# Nanobody design against an actinomycete pyridoxamine 5'-phosphate oxidase

Target, pyridoxamine 5'-phosphate oxidase from Actinomycetes: MSVKVDLDRLSGTLADFTFAYLVTVGDDFRAHTVAVSPVLSGGTFDVGPVGNGTRRNTSAHPDVTLVWPPHDPGGHSLIVDGRGRVDGDAVTVTPVGAVLHRPAPT

Starting nanobody, numbered sequentially along the chain: QVQLQESGGGLVEAGGSLRLSCLGSGLKTIFIYFGWFRQAPGKEREFVASIASIAGIENYADSVKGRFTISRDNAKNTVYLQMSSLKPEDTAVYYCAGRDAFGAAVWGQGTQVTVSS

Predicted structure:
Amino acid sequence: MSVKVDLDRLSGTLADFTFAYLVTVGDDFRAHTVAVSPVLSGGTFDVGPVGNGTRRNTSAHPDVTLVWPPHDPGGHSLIVDGRGRVDGDAVTVTPVGAVLHRPAPT
Amino acid sequence: QVQLQESGGGLVEAGGSLRLSCLGSGLKTIFIYFGWFRQAPGKEREFVASIASIAGIENYADSVKGRFTISRDNAKNTVYLQMSSLKPEDTAVYYCAGRDAFGAAVWGQGTQVTVSS
Repeated sequence: MSVKVDLDRLSGTLADFTFAYLVTVGDDFRAHTVAVSPVLSGGTFDVGPVGNGTRRNTSAHPDVTLVWPPHDPGGHSLIVDGRGRVDGDAVTVTPVGAVLHRPAPT
Repeated sequence: QVQLQESGGGLVEAGGSLRLSCLGSGLKTIFIYFGWFRQAPGKEREFVASIASIAGIENYADSVKGRFTISRDNAKNTVYLQMSSLKPEDTAVYYCAGRDAFGAAVWGQGTQVTVSS
């Protein structure tokens, strides 16, 4: 189940979360998924330094995704699609869309 | 189990258009990316286009930019590849793929596209 999150409410929504995974994909559709502590400032996430594989993926496919897992069991994940930019050994992400997601009961 | 099924392939003259579809079934997790790939005889599989699931951010291989468009219809759980200005070098088996944040990609079986000169 996904509920849209307006981008201007991200700062408040983030209060319920601690760390994220940055997901990037290459031309072979393999993912590099790394744990990060993004900081939102001026509408842009500073993800910090990341490995060479993540930087190569971000350069080739700037469409990246941040996933904050739920703090409590059964809670929502925050998922943000954005555009990544490599700056030295670091990545920044400009968010484009966000949802709160919880797996549907089946 | 999760499955992806391509359709819409066929024979088309150079300069023509074709729309491929990729229908997902058995989805219990959110895919964060969908992609189209192709494999010509004797060549390695190559990236064609991708779309980020939440924001709809598109990415394209240089060889198809301006000619191909990827899109999604969430209500039908379907991803499309609209191909225009087709060339003989676009001849290939086209594969759809989807992936979540952590698991391996899920691939379709492929659909043949043949562009005659």

All structures and binding outcomes here are computed predictions, not measurements.

## CDR1 and CDR2 on the target's strands

Following Tyr33Leu and Phe34Ala in CDR1, the binder is predicted to bind more weakly. In the parent, at this point the starting design, Tyr33 lies against target Val25, Phe29, Asp63 and Val64 and hydrogen bonds to the backbone of the last two. Binder Phe34 only grazes target Phe29. The variant has no reliable pose, and with two aromatic rings removed together, neither replacement can be singled out.

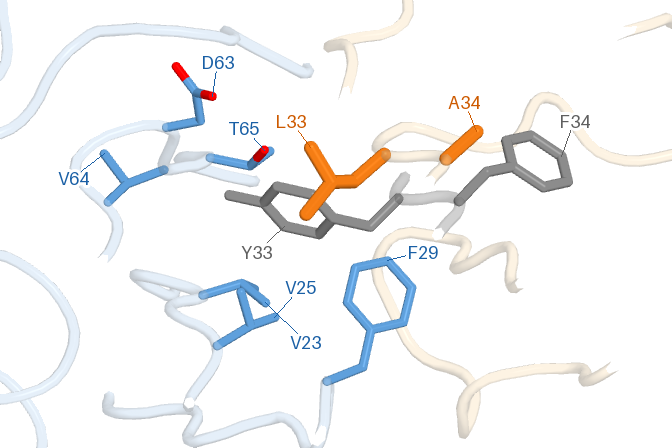
Tyr33Leu and Phe34Ala near target Val25, Phe29 and Asp63, with old side chains gray, new ones orange and target residues blue. Throughout, dashed lines are the polar contacts of just the one model drawn; the description keeps to bonds found in a majority of the models.

Relative to the parent, Ile54Leu in CDR2 weakens the modelled association. Binder Ile54 fits against target Ile79, Asp81, Gly97, Ala98 and Val99, and its backbone hydrogen bonds to Asp81. With leucine, no convincing placement emerges. The two side chains are equally large and similarly hydrophobic, so isoleucine's branch close to the backbone probably matters.

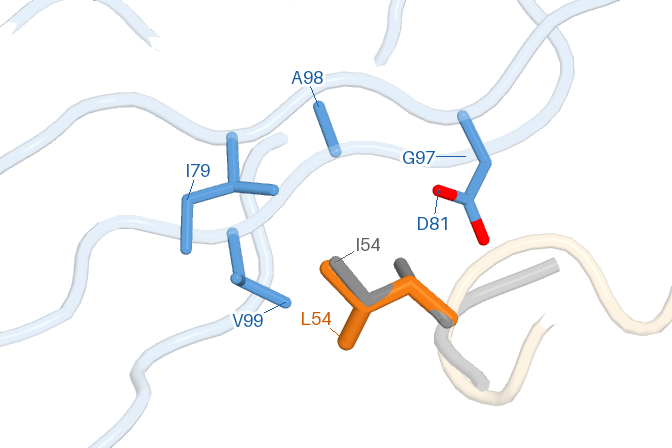
Ile54Leu laid onto the parent's pose, beside target Ile79, Asp81 and Val99.

The CDR1 variant with Tyr33Arg and Gly35Lys may well bind less tightly than the parent, according to the prediction. Both replacements put long, positive side chains near target Phe29, which binder Tyr33 contacts and Gly35 only brushes. The new pose is uncertain, but burying charge against this nonpolar patch is a plausible cost.

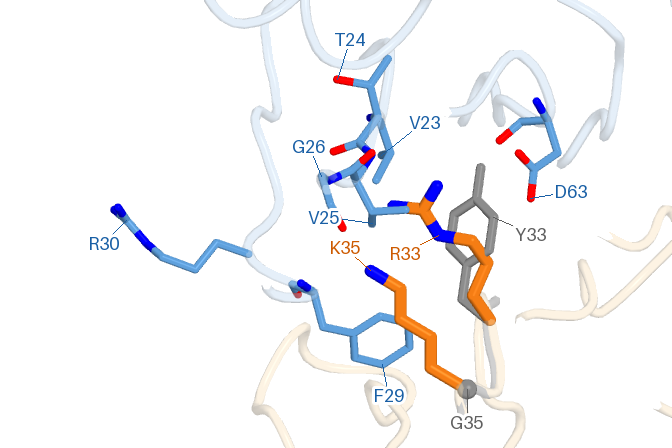
Tyr33Arg and Gly35Lys laid onto the parent's pose, near target Val25, Phe29 and Arg30.

## The surface around target Phe29 and Thr33

Carrying Ser53Arg in CDR2 with Arg99Val and Ala105Leu in CDR3, the binder is predicted to bind better than the parent. Binder Arg99 lies against target Phe29 and Ala31 and hydrogen bonds to the Phe29 backbone, whereas Val99 trades that bond for nonpolar contact with target Val25 and Phe29. Leu105 offers the same ring a larger surface than alanine does. Position 53 stays at the fringe of target Asp81.

Elsewhere, binder Ser50 gains contact with target Phe29, and binder Ala101 loses its backbone hydrogen bond to target Thr33. Better hydrophobic cover of Phe29 may explain the gain, though no replacement is tested alone. All three pass into the new parent.

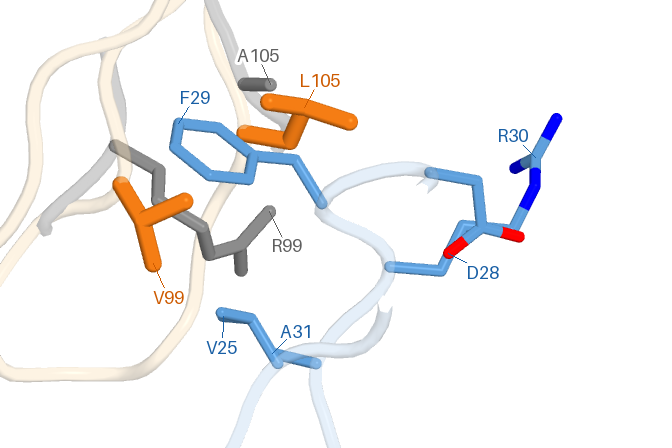
Arg99Val and Ala105Leu beside target Val25, Phe29 and Ala31.

For the binder carrying Ile32Met and Phe34Glu in CDR1, the computed association is disfavored relative to the parent. Met32 keeps isoleucine's contacts with target Val23 and Thr65 and also reaches target Val25 and Val64. However, binder Tyr33 loses its contact with target Val64 and its hydrogen bonds to target Thr65. Glu34, like the phenylalanine, hardly meets target Phe29. Either replacement could be unsettling the loop.

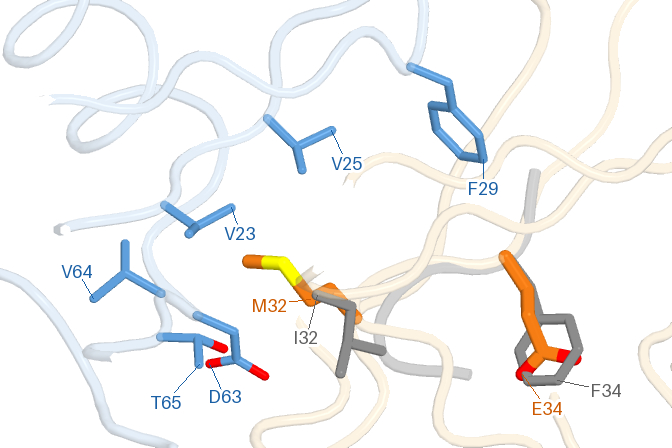
Ile32Met and Phe34Glu near target Val23, Phe29 and Thr65, with the parent laid onto the new pose.

Against the parent, Ala101Ile, Phe102Gln and Leu105Phe in CDR3 are predicted to leave a much poorer binder. In the parent, Ala101 skims target Val23 and Val67, Phe102 skims target Thr33, and Leu105 rests on target Phe29. The variant cannot be placed with confidence. Extra bulk at 101 or 105 may crowd the interface, but the cause is unresolved.

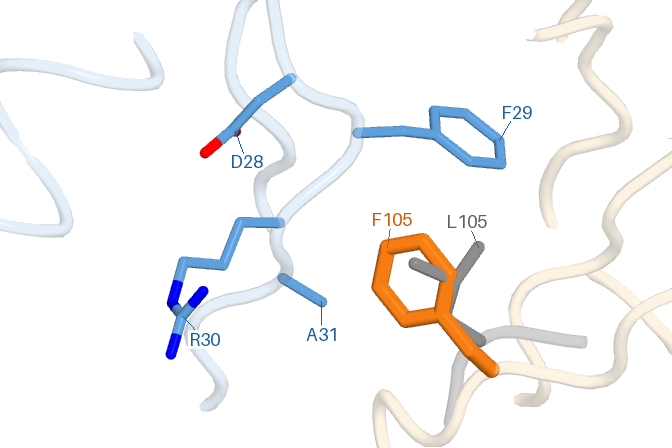
Leu105Phe beside target Asp28, Phe29 and Arg30.

Following Phe102Leu in CDR3, the binder is expected to bind more strongly. The phenylalanine makes only slight contact with target Thr33, while Leu102 forms a backbone hydrogen bond to it. Framework Phe47 loses contact with target Asp27. Since the new bond uses the main chain, leucine may help by letting the loop settle against the target's strand. This variant becomes the parent.

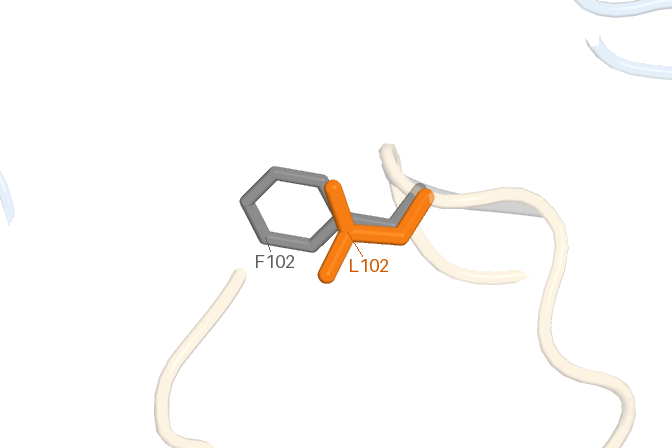
Phe102Leu, with no target residue near enough to be drawn.

## The region around target Asp63

Relative to the parent, Tyr33Phe in CDR1 with Ala55Thr in CDR2 greatly weakens the predicted association. Phenylalanine lacks the hydroxyl of binder Tyr33, which in this parent hydrogen bonds to target Asp63, Val64 and Thr65. Threonine adds a branch where binder Ala55 sits against target Asp81 and Val96, with a backbone bond to Asp81. No dependable pose shows whether lost bonds or crowding matter more.

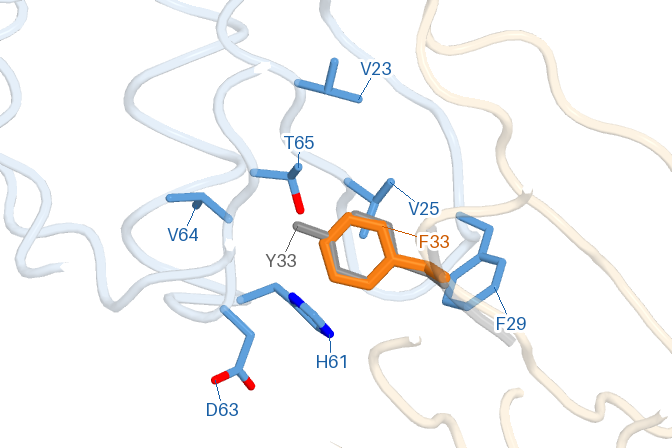
Tyr33Phe among target Val25, Phe29, Asp63, Val64 and Thr65.

The CDR2 variant with Ala52Ser and Ile54Leu is expected to bind far less tightly than the parent. Binder Ala52 has only marginal contact with target Asp81, and Ser52 gains a hydrogen bond to target Asp63. Leu54, though, lies against target Asp63, Asp81, Gly82 and Val96, giving up isoleucine's contacts with Ile79 and Gly97 through Val99 and its backbone bond to Asp81. The new hydrogen bond apparently cannot repay that loss.

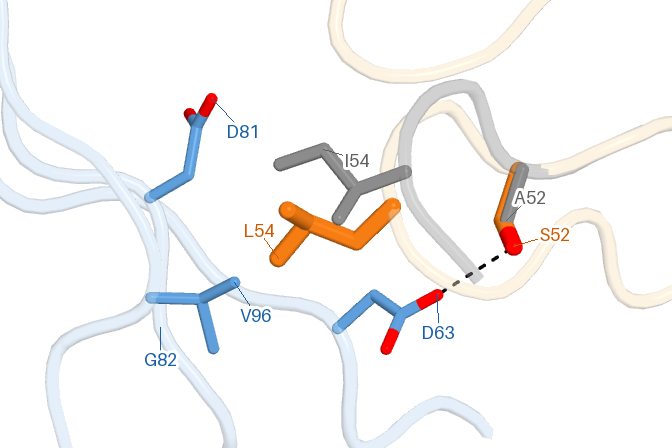
Ala52Ser and Ile54Leu near target Asp63, Asp81 and Val96, with the parent laid onto the new pose.

Carrying Tyr33His, Ala55Leu and Leu102Ala, one in each CDR, the binder is predicted to bind far worse than the parent. Histidine puts a more polar ring beside target Val25 and Phe29, leucine adds bulk by target Asp81 and Val96, and alanine shortens the residue bonded to target Thr33. With no trustworthy pose, their effects cannot be separated.

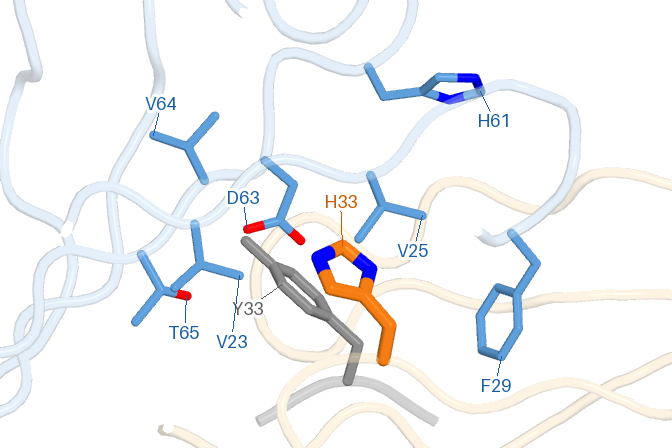
Tyr33His near target Val25, Phe29, His61 and Asp63.

For the binder carrying Ile32Trp and Phe34Thr in CDR1 and Asn59Asp in CDR2, the modelled association is strongly disfavored relative to the parent. Tryptophan may be too large for isoleucine's place on target Val23 and Thr65. Binder Asn59 hydrogen bonds to target Asp63, so aspartate would bring like charges together. The ring at binder position 34, on the edge of target Phe29, is also gone. These remain guesses, as the variant finds no clear pose.

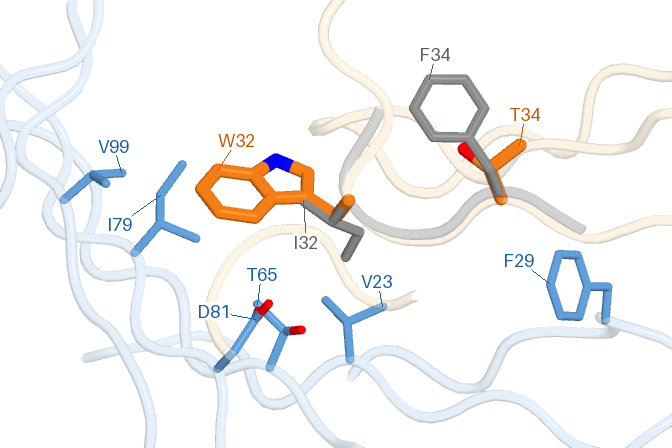
Ile32Trp and Phe34Thr laid onto the parent's pose, near target Val23, Phe29 and Thr65.

Against the parent, Tyr33Leu in CDR1 with Gly56Asp in CDR2 is predicted to give a better binder. Leu33 keeps tyrosine's contacts with target Val25 and Phe29 but drops those with target His61, Asp63 and Val64, along with all its hydrogen bonds. Position 56 has no lasting target contact as either residue. The contacts do not explain the gain, but they suggest that nonpolar packing at 33 can suffice here. The earlier loss with Tyr33Leu involved Phe34Ala and a different parent. Both replacements are carried forward.

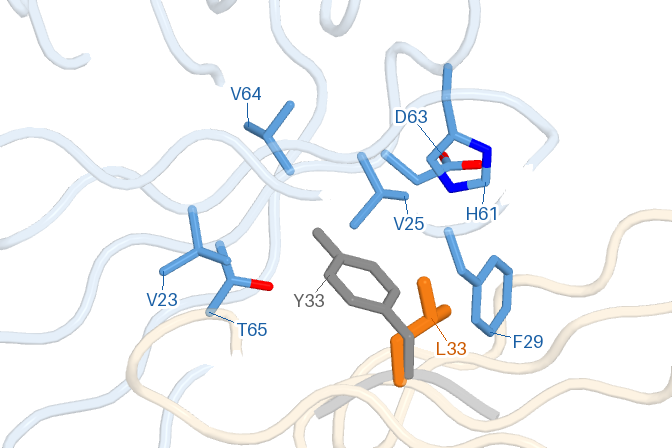
Tyr33Leu beside target Val25, Phe29, Asp63 and Thr65.

## From target Asp81 across to Phe29

Following Glu58Thr in CDR2 with Ala101Arg and Ala104Asn in CDR3, the binder is predicted to bind much more weakly. Positions 58 and 104 have no persistent target contact before or after. Binder Ala101 rests on target Val67, whereas Arg101 forms a salt bridge with target Asp81 and a backbone hydrogen bond with target Thr65. The pose shifts, pulling binder Ile30 off target Ile79 and His101 and binder Ile32 off target Val23. The lost packing seems to outweigh the new polar contacts.

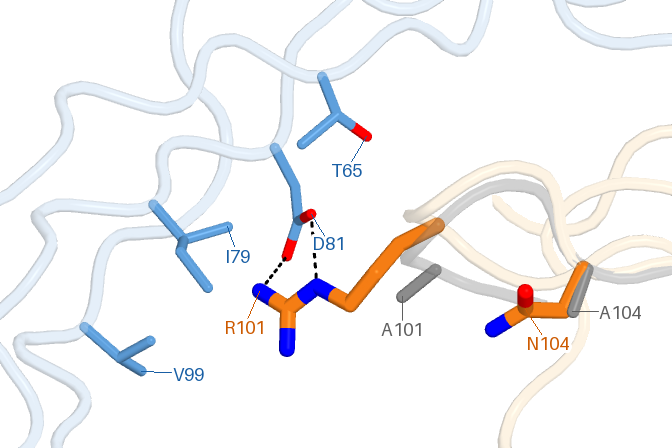
Ala101Arg and Ala104Asn with target Thr65, Ile79 and Asp81, the parent laid onto the new pose.

Relative to the parent, Phe34Ala alone sharply weakens the computed association. This CDR1 position only grazes target Phe29 with either side chain, so the contacts do not account for the loss. The ring may support the nanobody's own fold and hold CDR1 in shape, which would fit the losses in every earlier variant that replaces it.

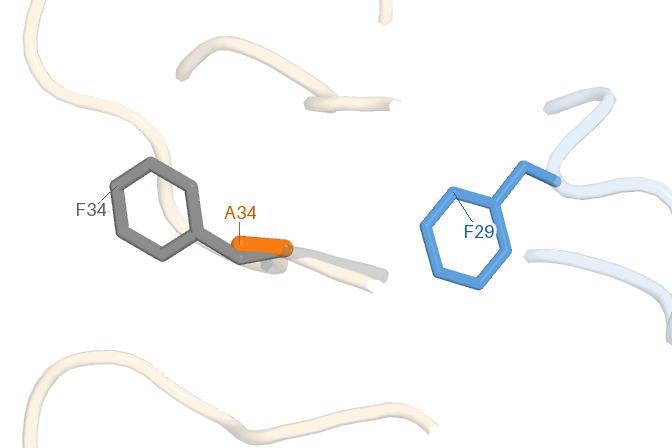
Phe34Ala beside target Phe29.

The variant with Ile30Arg in CDR1 and Ala52Ser and Ile54Leu in CDR2 is expected to bind far less tightly than the parent. Binder Ile30 lies against target Ile79 and His101, but Arg30 finds no stable partner. Ser52 moves from the fringe of target Asp81 to that of Asp63, and Leu54 leaves isoleucine's site, only brushing target Asp63 and Arg83. In this shifted pose, binder Ile32 leaves target Val23 and Thr65, and binder Ala55 loses its bond to target Asp81. Two hydrophobic anchors appear to be lost together.

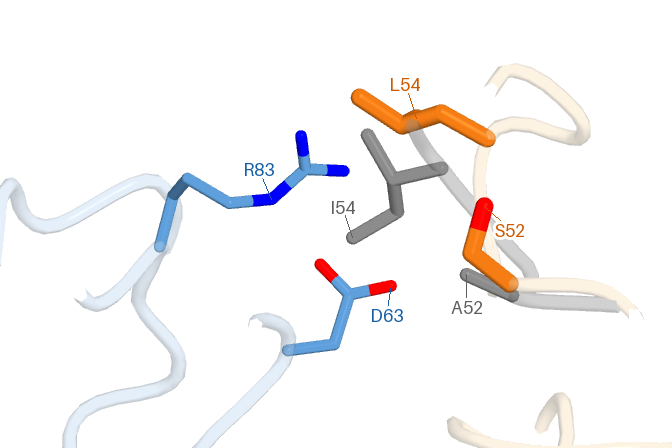
Ala52Ser and Ile54Leu near target Asp63 and Arg83, with the parent laid onto the new pose.

Carrying Ser50Asn in CDR2 with Ala101Thr and Leu102Gly in CDR3, the binder is predicted to bind much worse than the parent. Asn50 stays on target Phe29 and adds a hydrogen bond to target His61. Thr101 still meets target Val67, and Gly102 keeps the backbone bond to target Thr33. These contacts leave the drop unexplained, though glycine could make the loop more flexible and costlier to order.

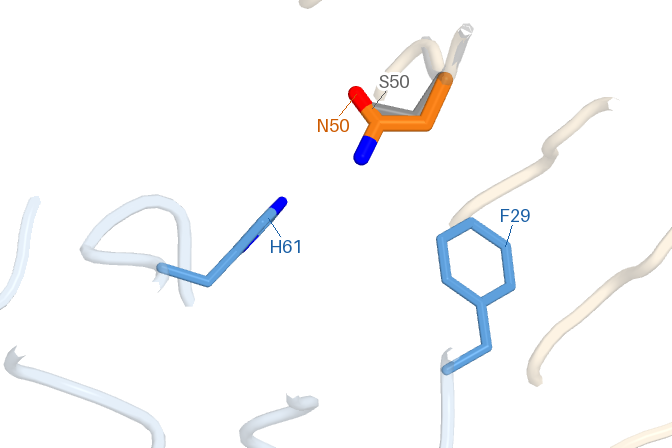
Ser50Asn beside target Phe29 and His61.

For the binder carrying Ile32His and Leu33Ala in CDR1 and Ile57Tyr in CDR2, the predicted association is heavily disfavored relative to the parent. The parent's Ile32 covers target Val23 and Thr65, Leu33 covers target Val25 and Phe29, and Ile57 covers target Asp63 and Val96. These aliphatic side chains become more polar, shorter and bulkier, respectively. No credible pose results, and any of the three could contribute.

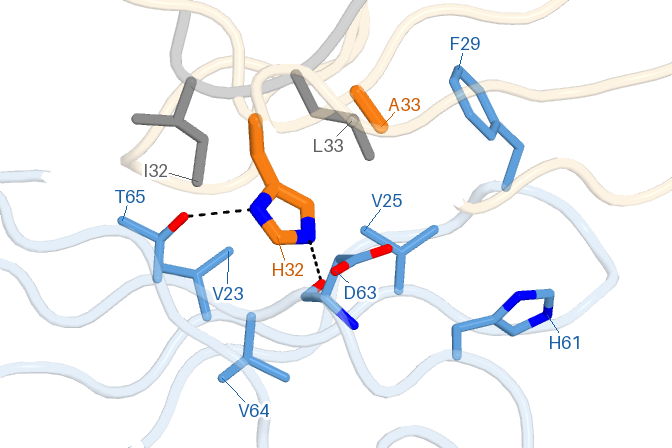
Ile32His and Leu33Ala near target Val23, Val25, Phe29 and Thr65.

Against the current parent, Ile54Leu alone is predicted to leave a much poorer binder. Isoleucine still occupies the CDR2 site formed by target Ile79, Asp81 and Gly97 through Val99, and the leucine variant again lacks a reliable pose. Seeing this in two different parents strengthens the inference that the site selects for side-chain shape.

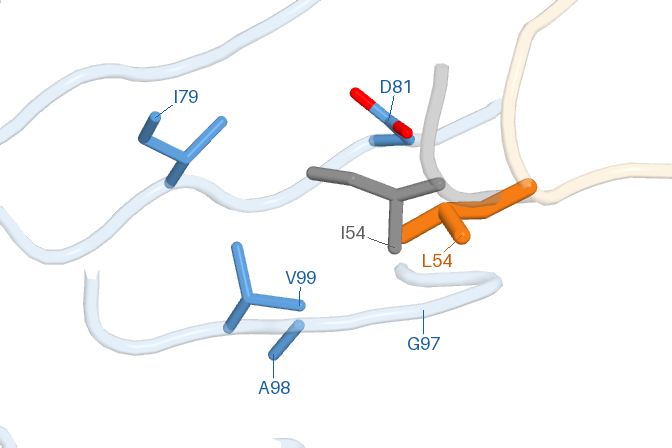
Ile54Leu beside target Ile79, Asp81, Gly97, Ala98 and Val99.

Following Ala101Arg alone in CDR3, the binder is expected to bind far more weakly. In place of alanine's contact with target Val67, arginine reaches target Ile79, pairs with Asp81 and makes a backbone hydrogen bond with Thr65. The pose shifts again: binder Arg53 and Ile54 bond to target Asp63, while binder Ile30 leaves target Ile79 and His101 and binder Ile32 leaves target Val23. Arginine is enough to cause this rearrangement, and its salt bridge seems a poor trade for the packing.

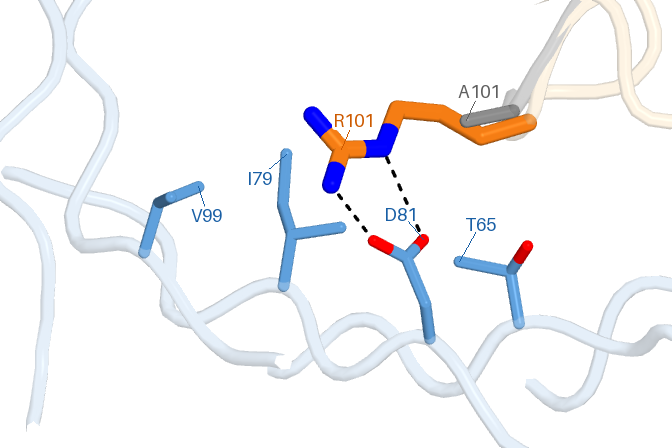
Ala101Arg with target Thr65, Ile79 and Asp81, the parent laid onto the new pose.

## The whole interface

The best design carries Tyr33Leu, Ser53Arg, Gly56Asp, Arg99Val, Phe102Leu and Ala105Leu. It is predicted to bind far better than the starting nanobody, with moderate confidence in the modelled interface.

Its sequence: QVQLQESGGGLVEAGGSLRLSCLGSGLKTIFILFGWFRQAPGKEREFVASIARIADIENYADSVKGRFTISRDNAKNTVYLQMSSLKPEDTAVYYCAGVDALGALVWGQGTQVTVSS

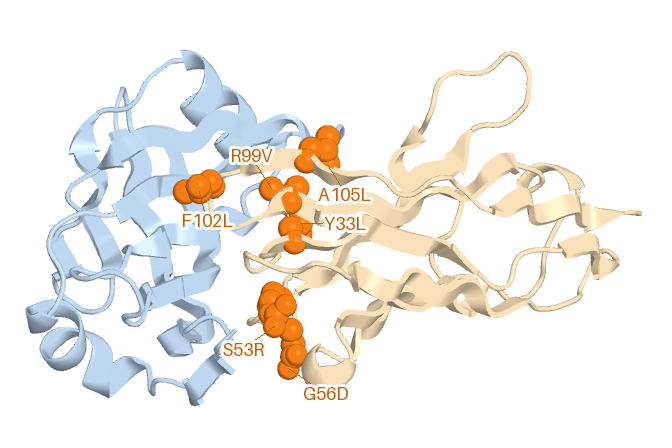
The final complex, with the target pale blue, the binder pale orange and side chains that differ from the start as orange spheres.

The predictions favor a largely nonpolar binder surface across the target's strands. Target Phe29 is the hub, surrounded by binder Leu33, Ser50, Ala97, Val99, Leu105 and framework Phe37 and Phe47. A second anchor is binder Ile54, whose shape appears to suit target Ile79 and Gly97 through Val99, while binder Ile30, Ile32 and Ile57 extend the aliphatic packing. The favored hydrogen bonds run from the binder's backbone at 54 and 55 to target Asp81, from its backbone at Leu102 to target Thr33, and from its Asn59 to target Asp63.

Within the binder, the predictions favor keeping Phe34 despite its slight target contact, leucine over phenylalanine at 102, and small residues at 55 and 101, although the evidence at 55 comes only from combined replacements. The clearest things to avoid are leucine at 54, alanine at 34, arginine at 101, and new polar contacts that come at the cost of the hydrophobic anchors.